# A nanobody against a Chloroflexota nuclear transport factor 2 family protein

A helix methionine stood out in the modelled site on this nuclear transport factor 2 family protein from a Chloroflexota bacterium, touching two side chains of the nanobody's CDR3 loop. All structures and binding outcomes here came from a prediction model, not from measurement.

Target sequence: MGKDIDEIVAMERRLWSSANDPKVYEQVIADGGISVIEPMGVVEKQQAVAMSAKGKPFRDVKITDLVVREFAPDCVVLAYHGQGRHEDQENTYHGTICSTYLKRDGRWQLVATAHQPWKPNGSGGAQKRG

Starting nanobody: QVQLVESGGGSAQPGGSLRLSCAVSGSIRTLESIGWFRQAPGKQRELVARIIKKGDTTNYADSVKGRFTISRDNGWNTVYLQSNSLKPEDSAVYYCNVRYKVYVFGINVDYWGQGTQVTVSS

In silico complex, binder last:
Amino acid sequence: MGKDIDEIVAMERRLWSSANDPKVYEQVIADGGISVIEPMGVVEKQQAVAMSAKGKPFRDVKITDLVVREFAPDCVVLAYHGQGRHEDQENTYHGTICSTYLKRDGRWQLVATAHQPWKPNGSGGAQKRG
Amino acid sequence: QVQLVESGGGSAQPGGSLRLSCAVSGSIRTLESIGWFRQAPGKQRELVARIIKKGDTTNYADSVKGRFTISRDNGWNTVYLQSNSLKPEDSAVYYCNVRYKVYVFGINVDYWGQGTQVTVSS
């Protein structure tokens, strides 16, 4: 259980750091997996993989305020505040992410994820959702 | 989903005016720019005018400066192109365009309208 959660968190971190790598997206996202990404809304796996081929990785990735729910031995939902900066951009992206993983054939796979972008209020932002 | 609906095209005499409108259904949070492009037969699609959301800054093609004015509503739901002093060389299909930032991938994505014909008689 702890090793499973560490693996899932590492998979989430890898999606951020490899947002330019379609092979990573192909490996992590389950067949039929869906993403919710502005401005597209609901994004199918094949579209997410194709967009990652044009994408840029995040640097300085931080995952904070992590909440994990183990609904079954093979079903984990996690939510967190994530932040990172694309190398060619000055501003840090902040989002609240909710991701669902299922374990199939001995492998955790991302079946659903949603990004809710937001901007911190400045000082004290780390305590916003405590 | 993002949707663009153009209107206001048609025919005009040289020196006349037309007002193009584009209704936009999409995210304001990720909007980078909204504007108009045009394409005449046998030519590449070219920028006419755009509004960059950050700074509320307008850009115009040299060929339309002083004749065309781009504007928008307060909510970024509609963009307009007031096309004055029309010339035959302004004849083209005019396309509404919105560009959004896809923060997850650090890229931009463009959405295009169906196009509206502007014809200025020679």

Numbering runs sequentially along each chain, without an antibody scheme. Changes were always to the binder, and each variant was built on and compared with the current lead, initially the starting nanobody.

## The CDR3 tip and its CDR1 neighbors

The first variant combined V102T and V104L. Binder V102 had rested on target M40 and M51, and V104 on I37 and H115. Were the pair adopted, the model predicted, the target would be held far more weakly. No reliable bound arrangement emerged. A hydroxyl between methionines or a differently branched side chain could each have hurt.

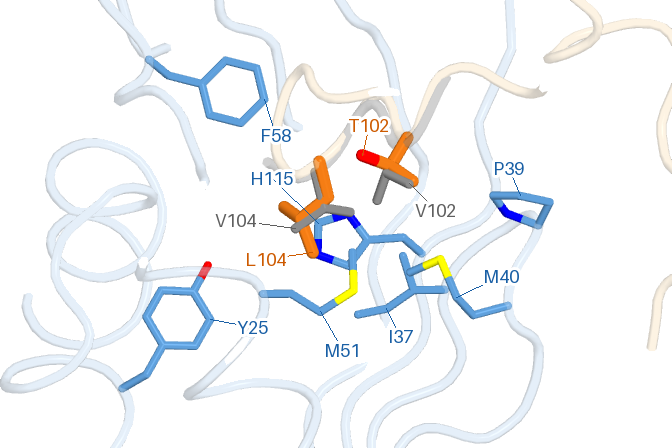
V102T and V104L near target I37, M40, M51 and H115, with old side chains gray, new ones orange and target residues blue. These views use one predicted model apiece and draw its polar contacts as dashes; the text counts only contacts that most of the models share.

R29K came with F105Q. Binder R29 had formed a salt bridge with target E38 and touched P117, while F105 sat among A19, Y25, I37, M51 and S52, its backbone hydrogen-bonded to that of K56. By the model's reckoning, this was a much weaker binder than the current lead. It could not be placed confidently. Lysine preserved the charge, so polar glutamine in a largely nonpolar pocket was the likelier, though unproven, cause.

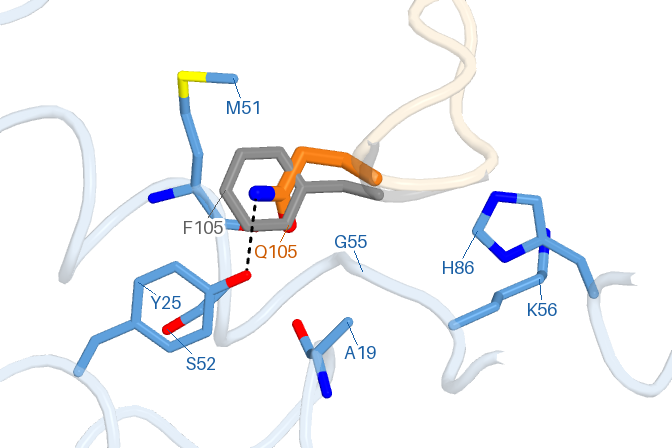
F105Q with target A19, Y25, M51 and S52.

T30G and V104W replaced a threonine lying against target E38 and the valine on I37 and H115. Seemingly, predicted affinity stayed about the same. G30 made no lasting contact. W104 reached further, to target L15, W16, F58 and Y93, and hydrogen-bonded to Y25 and H86, but binder K101 and G106 lost bonds to Q89 and H86, respectively. Gains and losses may have cancelled.

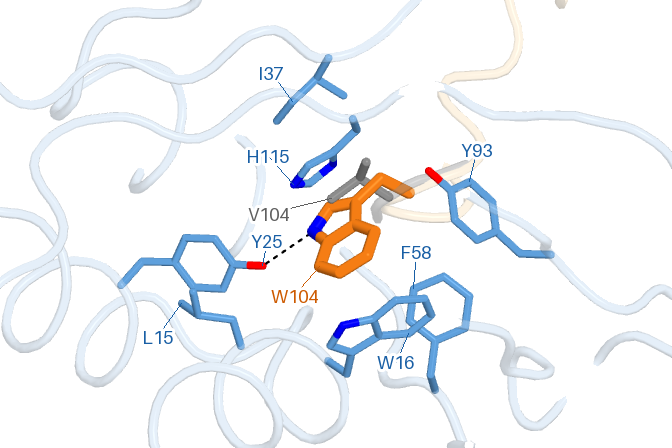
V104W with target L15, W16, Y25, F58 and Y93.

S33T altered a CDR1 serine with no steady hold on the target. The prediction for this entry was essentially no change from the current lead. T33 also stayed clear, which probably explained the tolerance, although binder G106 gained a backbone hydrogen bond to target K56.

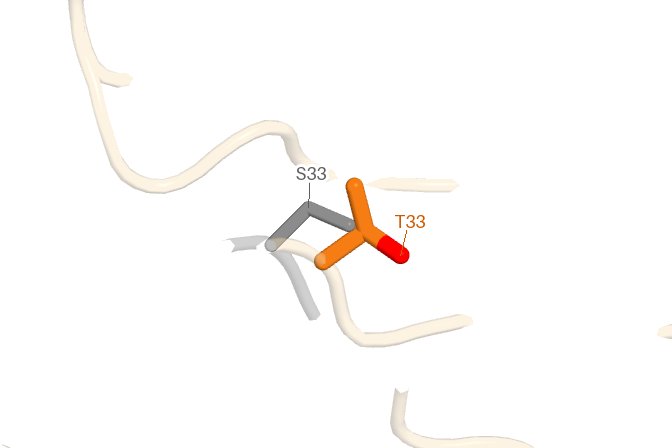
S33T, with no target residue close enough to draw.

R29Y and F105A removed the arginine paired with target E38 and the ring in the Y25 pocket. The model flagged the pair as probably looser than the current lead. Y29 lay along target P117, W118 and K119, bonding to the W118 backbone, while A105 kept only M51 and the K56 backbone bond. The new contacts apparently could not offset a lost salt bridge and an emptied pocket.

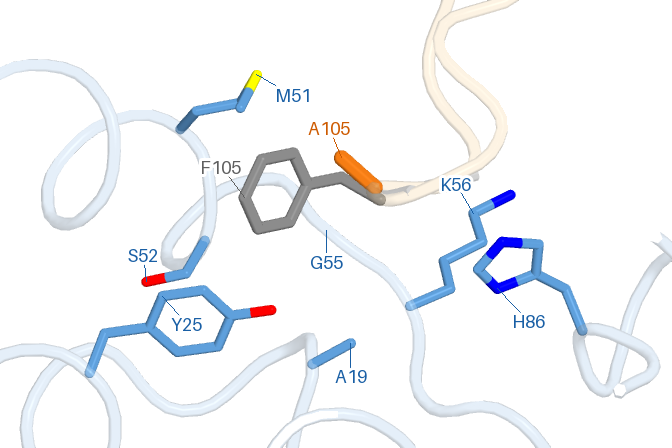
F105A with target A19, Y25, M51 and S52.

I34M changed another CDR1 residue without a stable target contact. In the current lead, it seemed inconsequential for predicted binding. The methionine likewise remained off the interface.

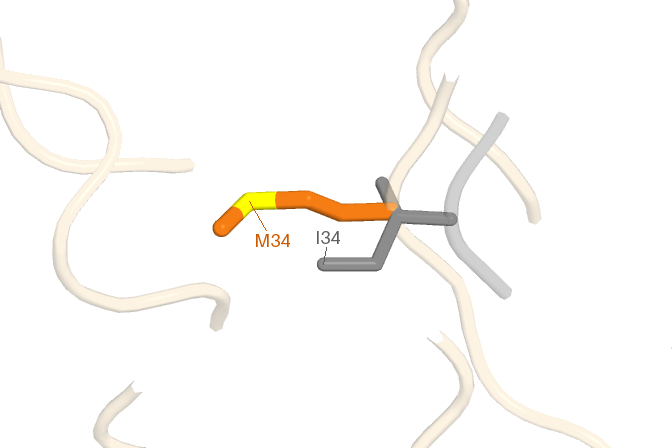
I34M, with no target residue close enough to draw.

## The edge at target Y93

I28M was paired with Y103E. Binder I28 had no regular target contact, while Y103 leaned on target Y93 and hydrogen-bonded through its backbone to H86. With both adopted, the target was predicted to be held more tightly, and this variant became the current lead. E103 kept both interactions, so the ring appeared dispensable, and M28 stayed off the target. Binder R29, V102 and V109 each lost some packing, so the contacts did not explain the gain.

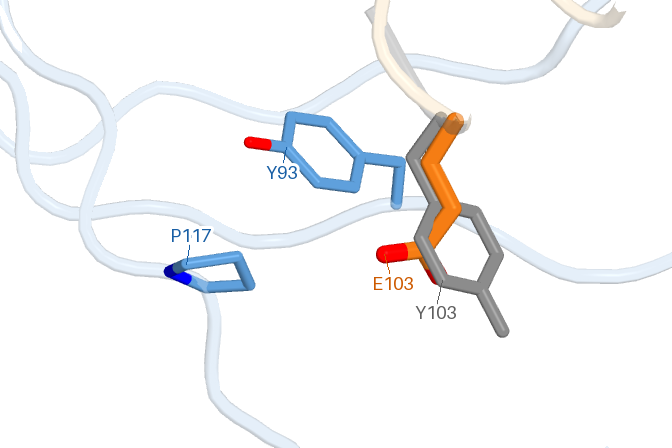
Y103E with target Y93 and P117.

T30G returned, now with E103T. Binder T30 had only grazed target P39, and E103 had engaged Y93 and H86. The model reckoned this a far weaker binder than the current lead. G30 again lacked contacts, and T103 kept Y93 but lost the H86 bond. The earlier tolerance of T30G cast suspicion on threonine, whose branching near the backbone may have distorted the loop.

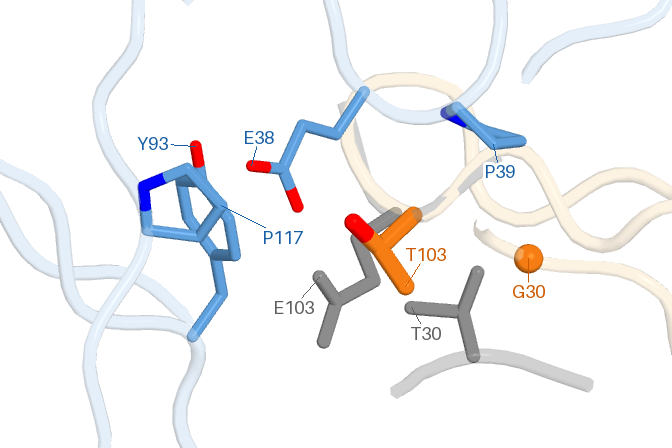
E103T and T30G with target E38, P39, Y93 and P117.

## The pockets around target H115 and Y25

V104F alone enlarged the valine on target I37 and H115. Its computed affinity appeared to match that of the current lead. The ring met target W16, F58, Y93 and H115, and its backbone bonded to H86. As with tryptophan, binder K101 and G106 lost their bonds to Q89 and H86, suggesting that extra bulk fitted at a cost to neighboring contacts.

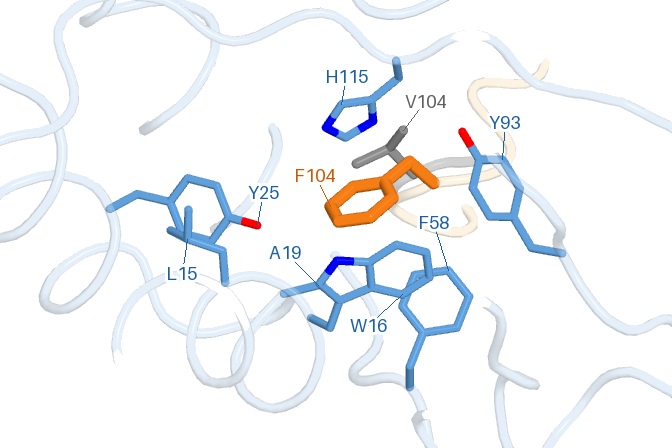
V104F with target W16, F58, Y93 and H115.

F105M replaced the ring then touching target A19, Y25, M51 and S52. This entry was a large predicted regression from the current lead. Methionine lost A19 but retained the others and the K56 backbone bond. Hydrophobicity alone was apparently insufficient, perhaps because a flexible chain fills the pocket less well than a flat, rigid ring.

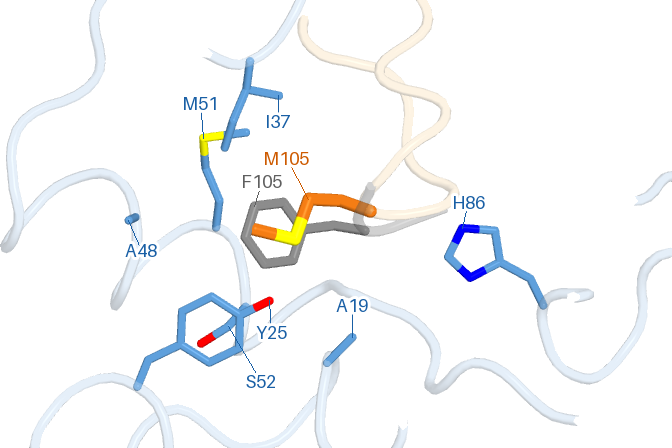
F105M with target A19, Y25, M51 and S52.

Y100D and V104A changed the tyrosine on target P39 and the valine on I37 and H115. The prediction flagged them as probably looser than the current lead. D100 still touched P39, while A104 merely brushed its surroundings. Either an underfilled pocket or a charge against nonpolar proline could have been responsible.

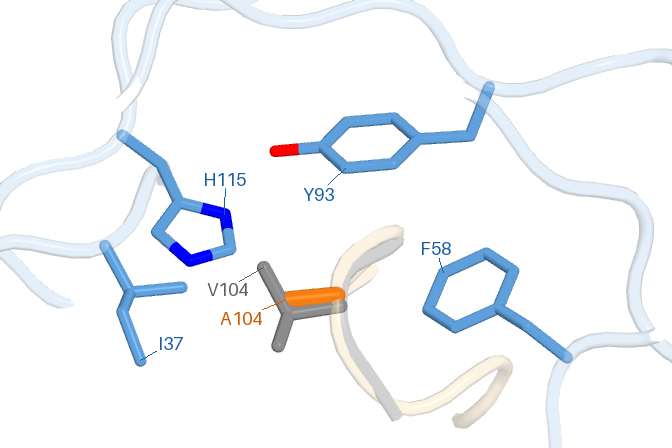
V104A with target I37, F58, Y93 and H115.

## Around target E38 and P39

S27D altered a serine in faint contact with target E38. Placed in the current lead, it seemed unfavorable to predicted binding. D27 made no steady contact, and binder R29 lost its salt bridge to E38. The added acid may have repelled that glutamate or competed for the arginine.

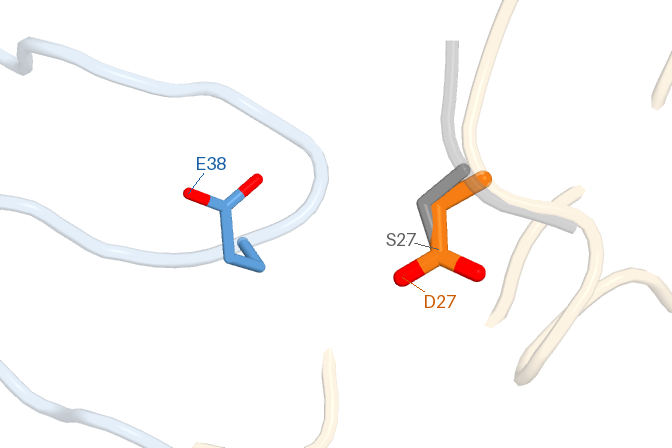
S27D with target E38.

S27K changed the same serine beside target E38, while F105V replaced the ring against A19, Y25, M51 and S52. Adopting both was expected to leave the target held far more weakly. K27 did not pair with E38, and V105 retained only M51 and the K56 backbone bond. Binder E103 gained a salt bridge to target K119, but K101 lost Q89. Poor pocket filling would fit the other results at 105, though lysine may have contributed.

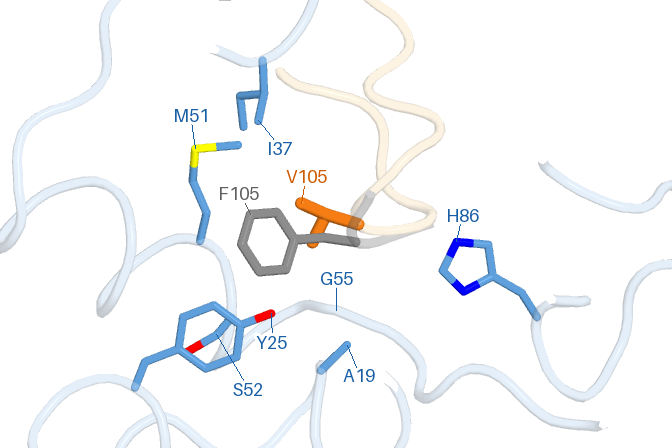
F105V with target A19, Y25, M51 and S52.

Y100F removed the hydroxyl from the ring resting on target P39. By the model's reckoning, it was a stronger binder, and it became the current lead. F100 stayed on P39, and binder V102 regained target M51. Aromatic rings stack well on proline, and a less polar ring may have seated the loop better.

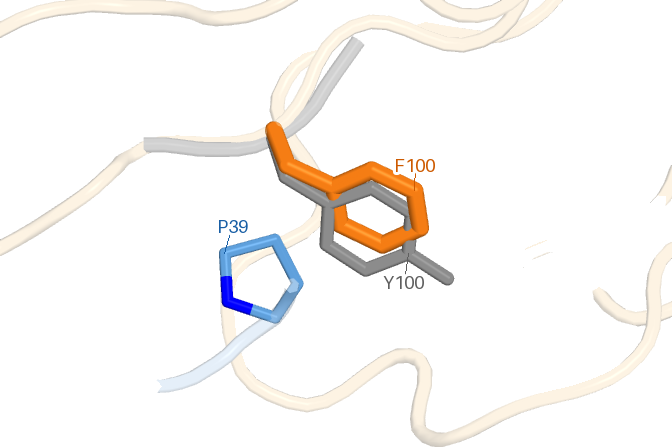
Y100F with target P39.

R29H accompanied E103D. Binder R29 had held target E38 and P117, while E103 engaged Y93 and H86 and lay near the like-charged E38. Predicted affinity was seemingly far below that of the current lead. H29 made only a hydrogen bond to E38, and D103 kept Y93 and H86. Losing the salt bridge was a plausible cause, although the shorter acid could not be excluded.

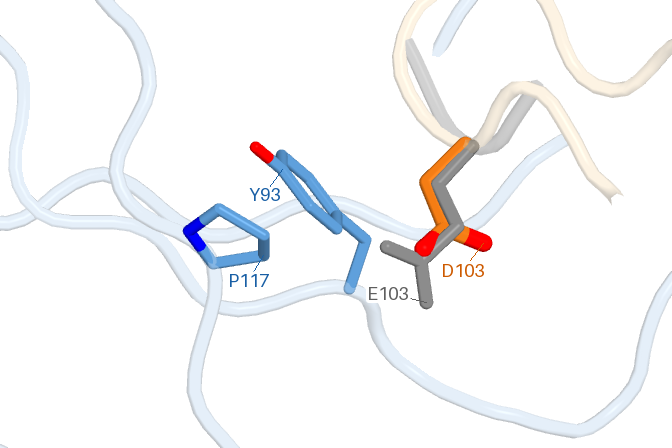
E103D with target Y93 and P117.

## CDR1 and CDR3 beside target P117 and M51

M28I restored the original residue where methionine had no lasting target contact. The model scored this entry as a large regression from the current lead. I28 made no contact either, but binder R29 left target P117 and E103 moved away from E38. M28 may therefore have helped indirectly, by shaping the loops, though the contacts gave no full explanation.

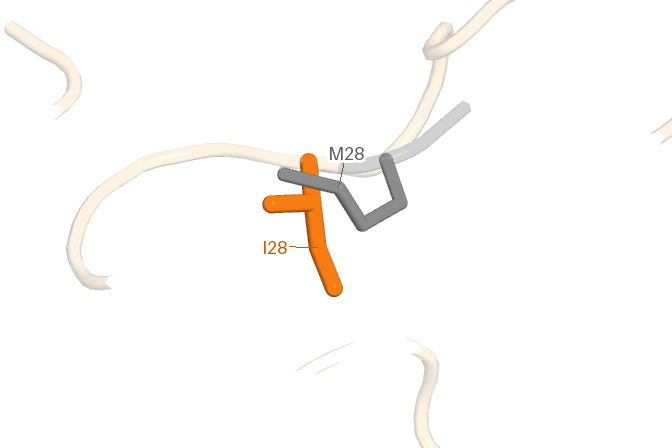
M28I, with no target residue close enough to draw.

F105L replaced the ring among target A19, Y25, I37, M51 and S52. It was flagged in the prediction as probably looser than the current lead. Leucine touched only M51 and G55, keeping the K56 backbone bond, while binder V102 lost M51 and G106 lost K56. Again, a nonaromatic side chain seemed a poor match for the pocket.

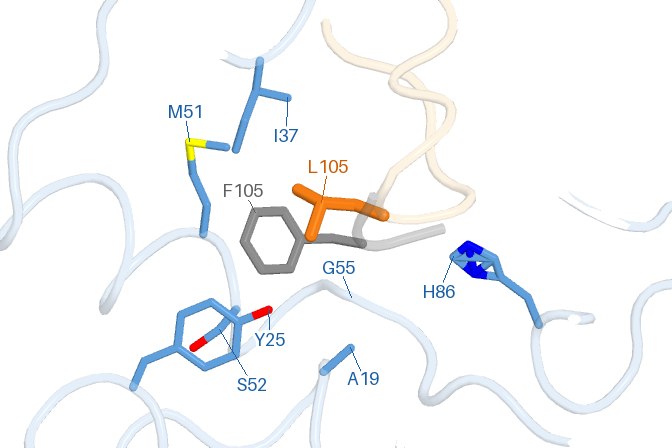
F105L with target Y25, I37, M51 and G55.

## What the target wants

The best design overall was the Y100F variant, carrying I28M, Y103E and Y100F. It was predicted to bind better than the starting nanobody, with moderate confidence in the modelled interface.

Final nanobody: QVQLVESGGGSAQPGGSLRLSCAVSGSMRTLESIGWFRQAPGKQRELVARIIKKGDTTNYADSVKGRFTISRDNGWNTVYLQSNSLKPEDSAVYYCNVRFKVEVFGINVDYWGQGTQVTVSS

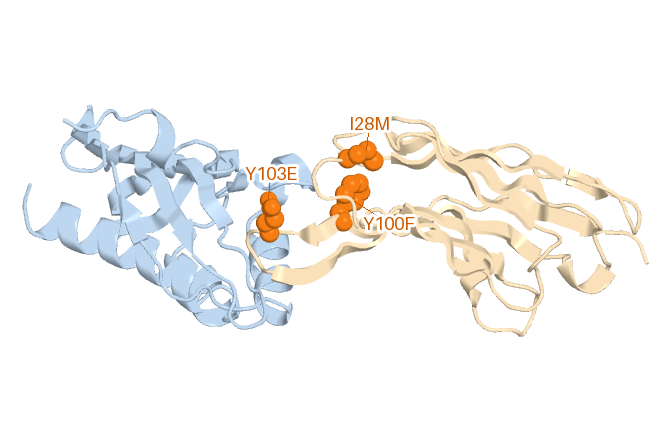
The final complex, with the target pale blue, the binder pale orange and side chains differing from the start as orange spheres.

The predictions favored phenylalanine at binder 105, in the pocket lined by target Y25 and M51; even nonpolar methionine and leucine fell short. They preferred phenylalanine to tyrosine at 100, against target P39, and methionine to isoleucine at 28, despite its lack of direct contact. Valine sufficed at 104, where aromatic rings brought no net gain.

Evidence from paired changes was less certain, but supported keeping R29 opposite target E38, V102 against M40 and M51, and E103 beside Y93. Backbone hydrogen bonds from binder 103, 105 and 106 to target H86 and K56 completed the modelled anchor. Conservative changes at 33 and 34 mattered little. The predictions argued against an acid at 27, disrupting the R29 salt bridge, or giving up the ring at 105.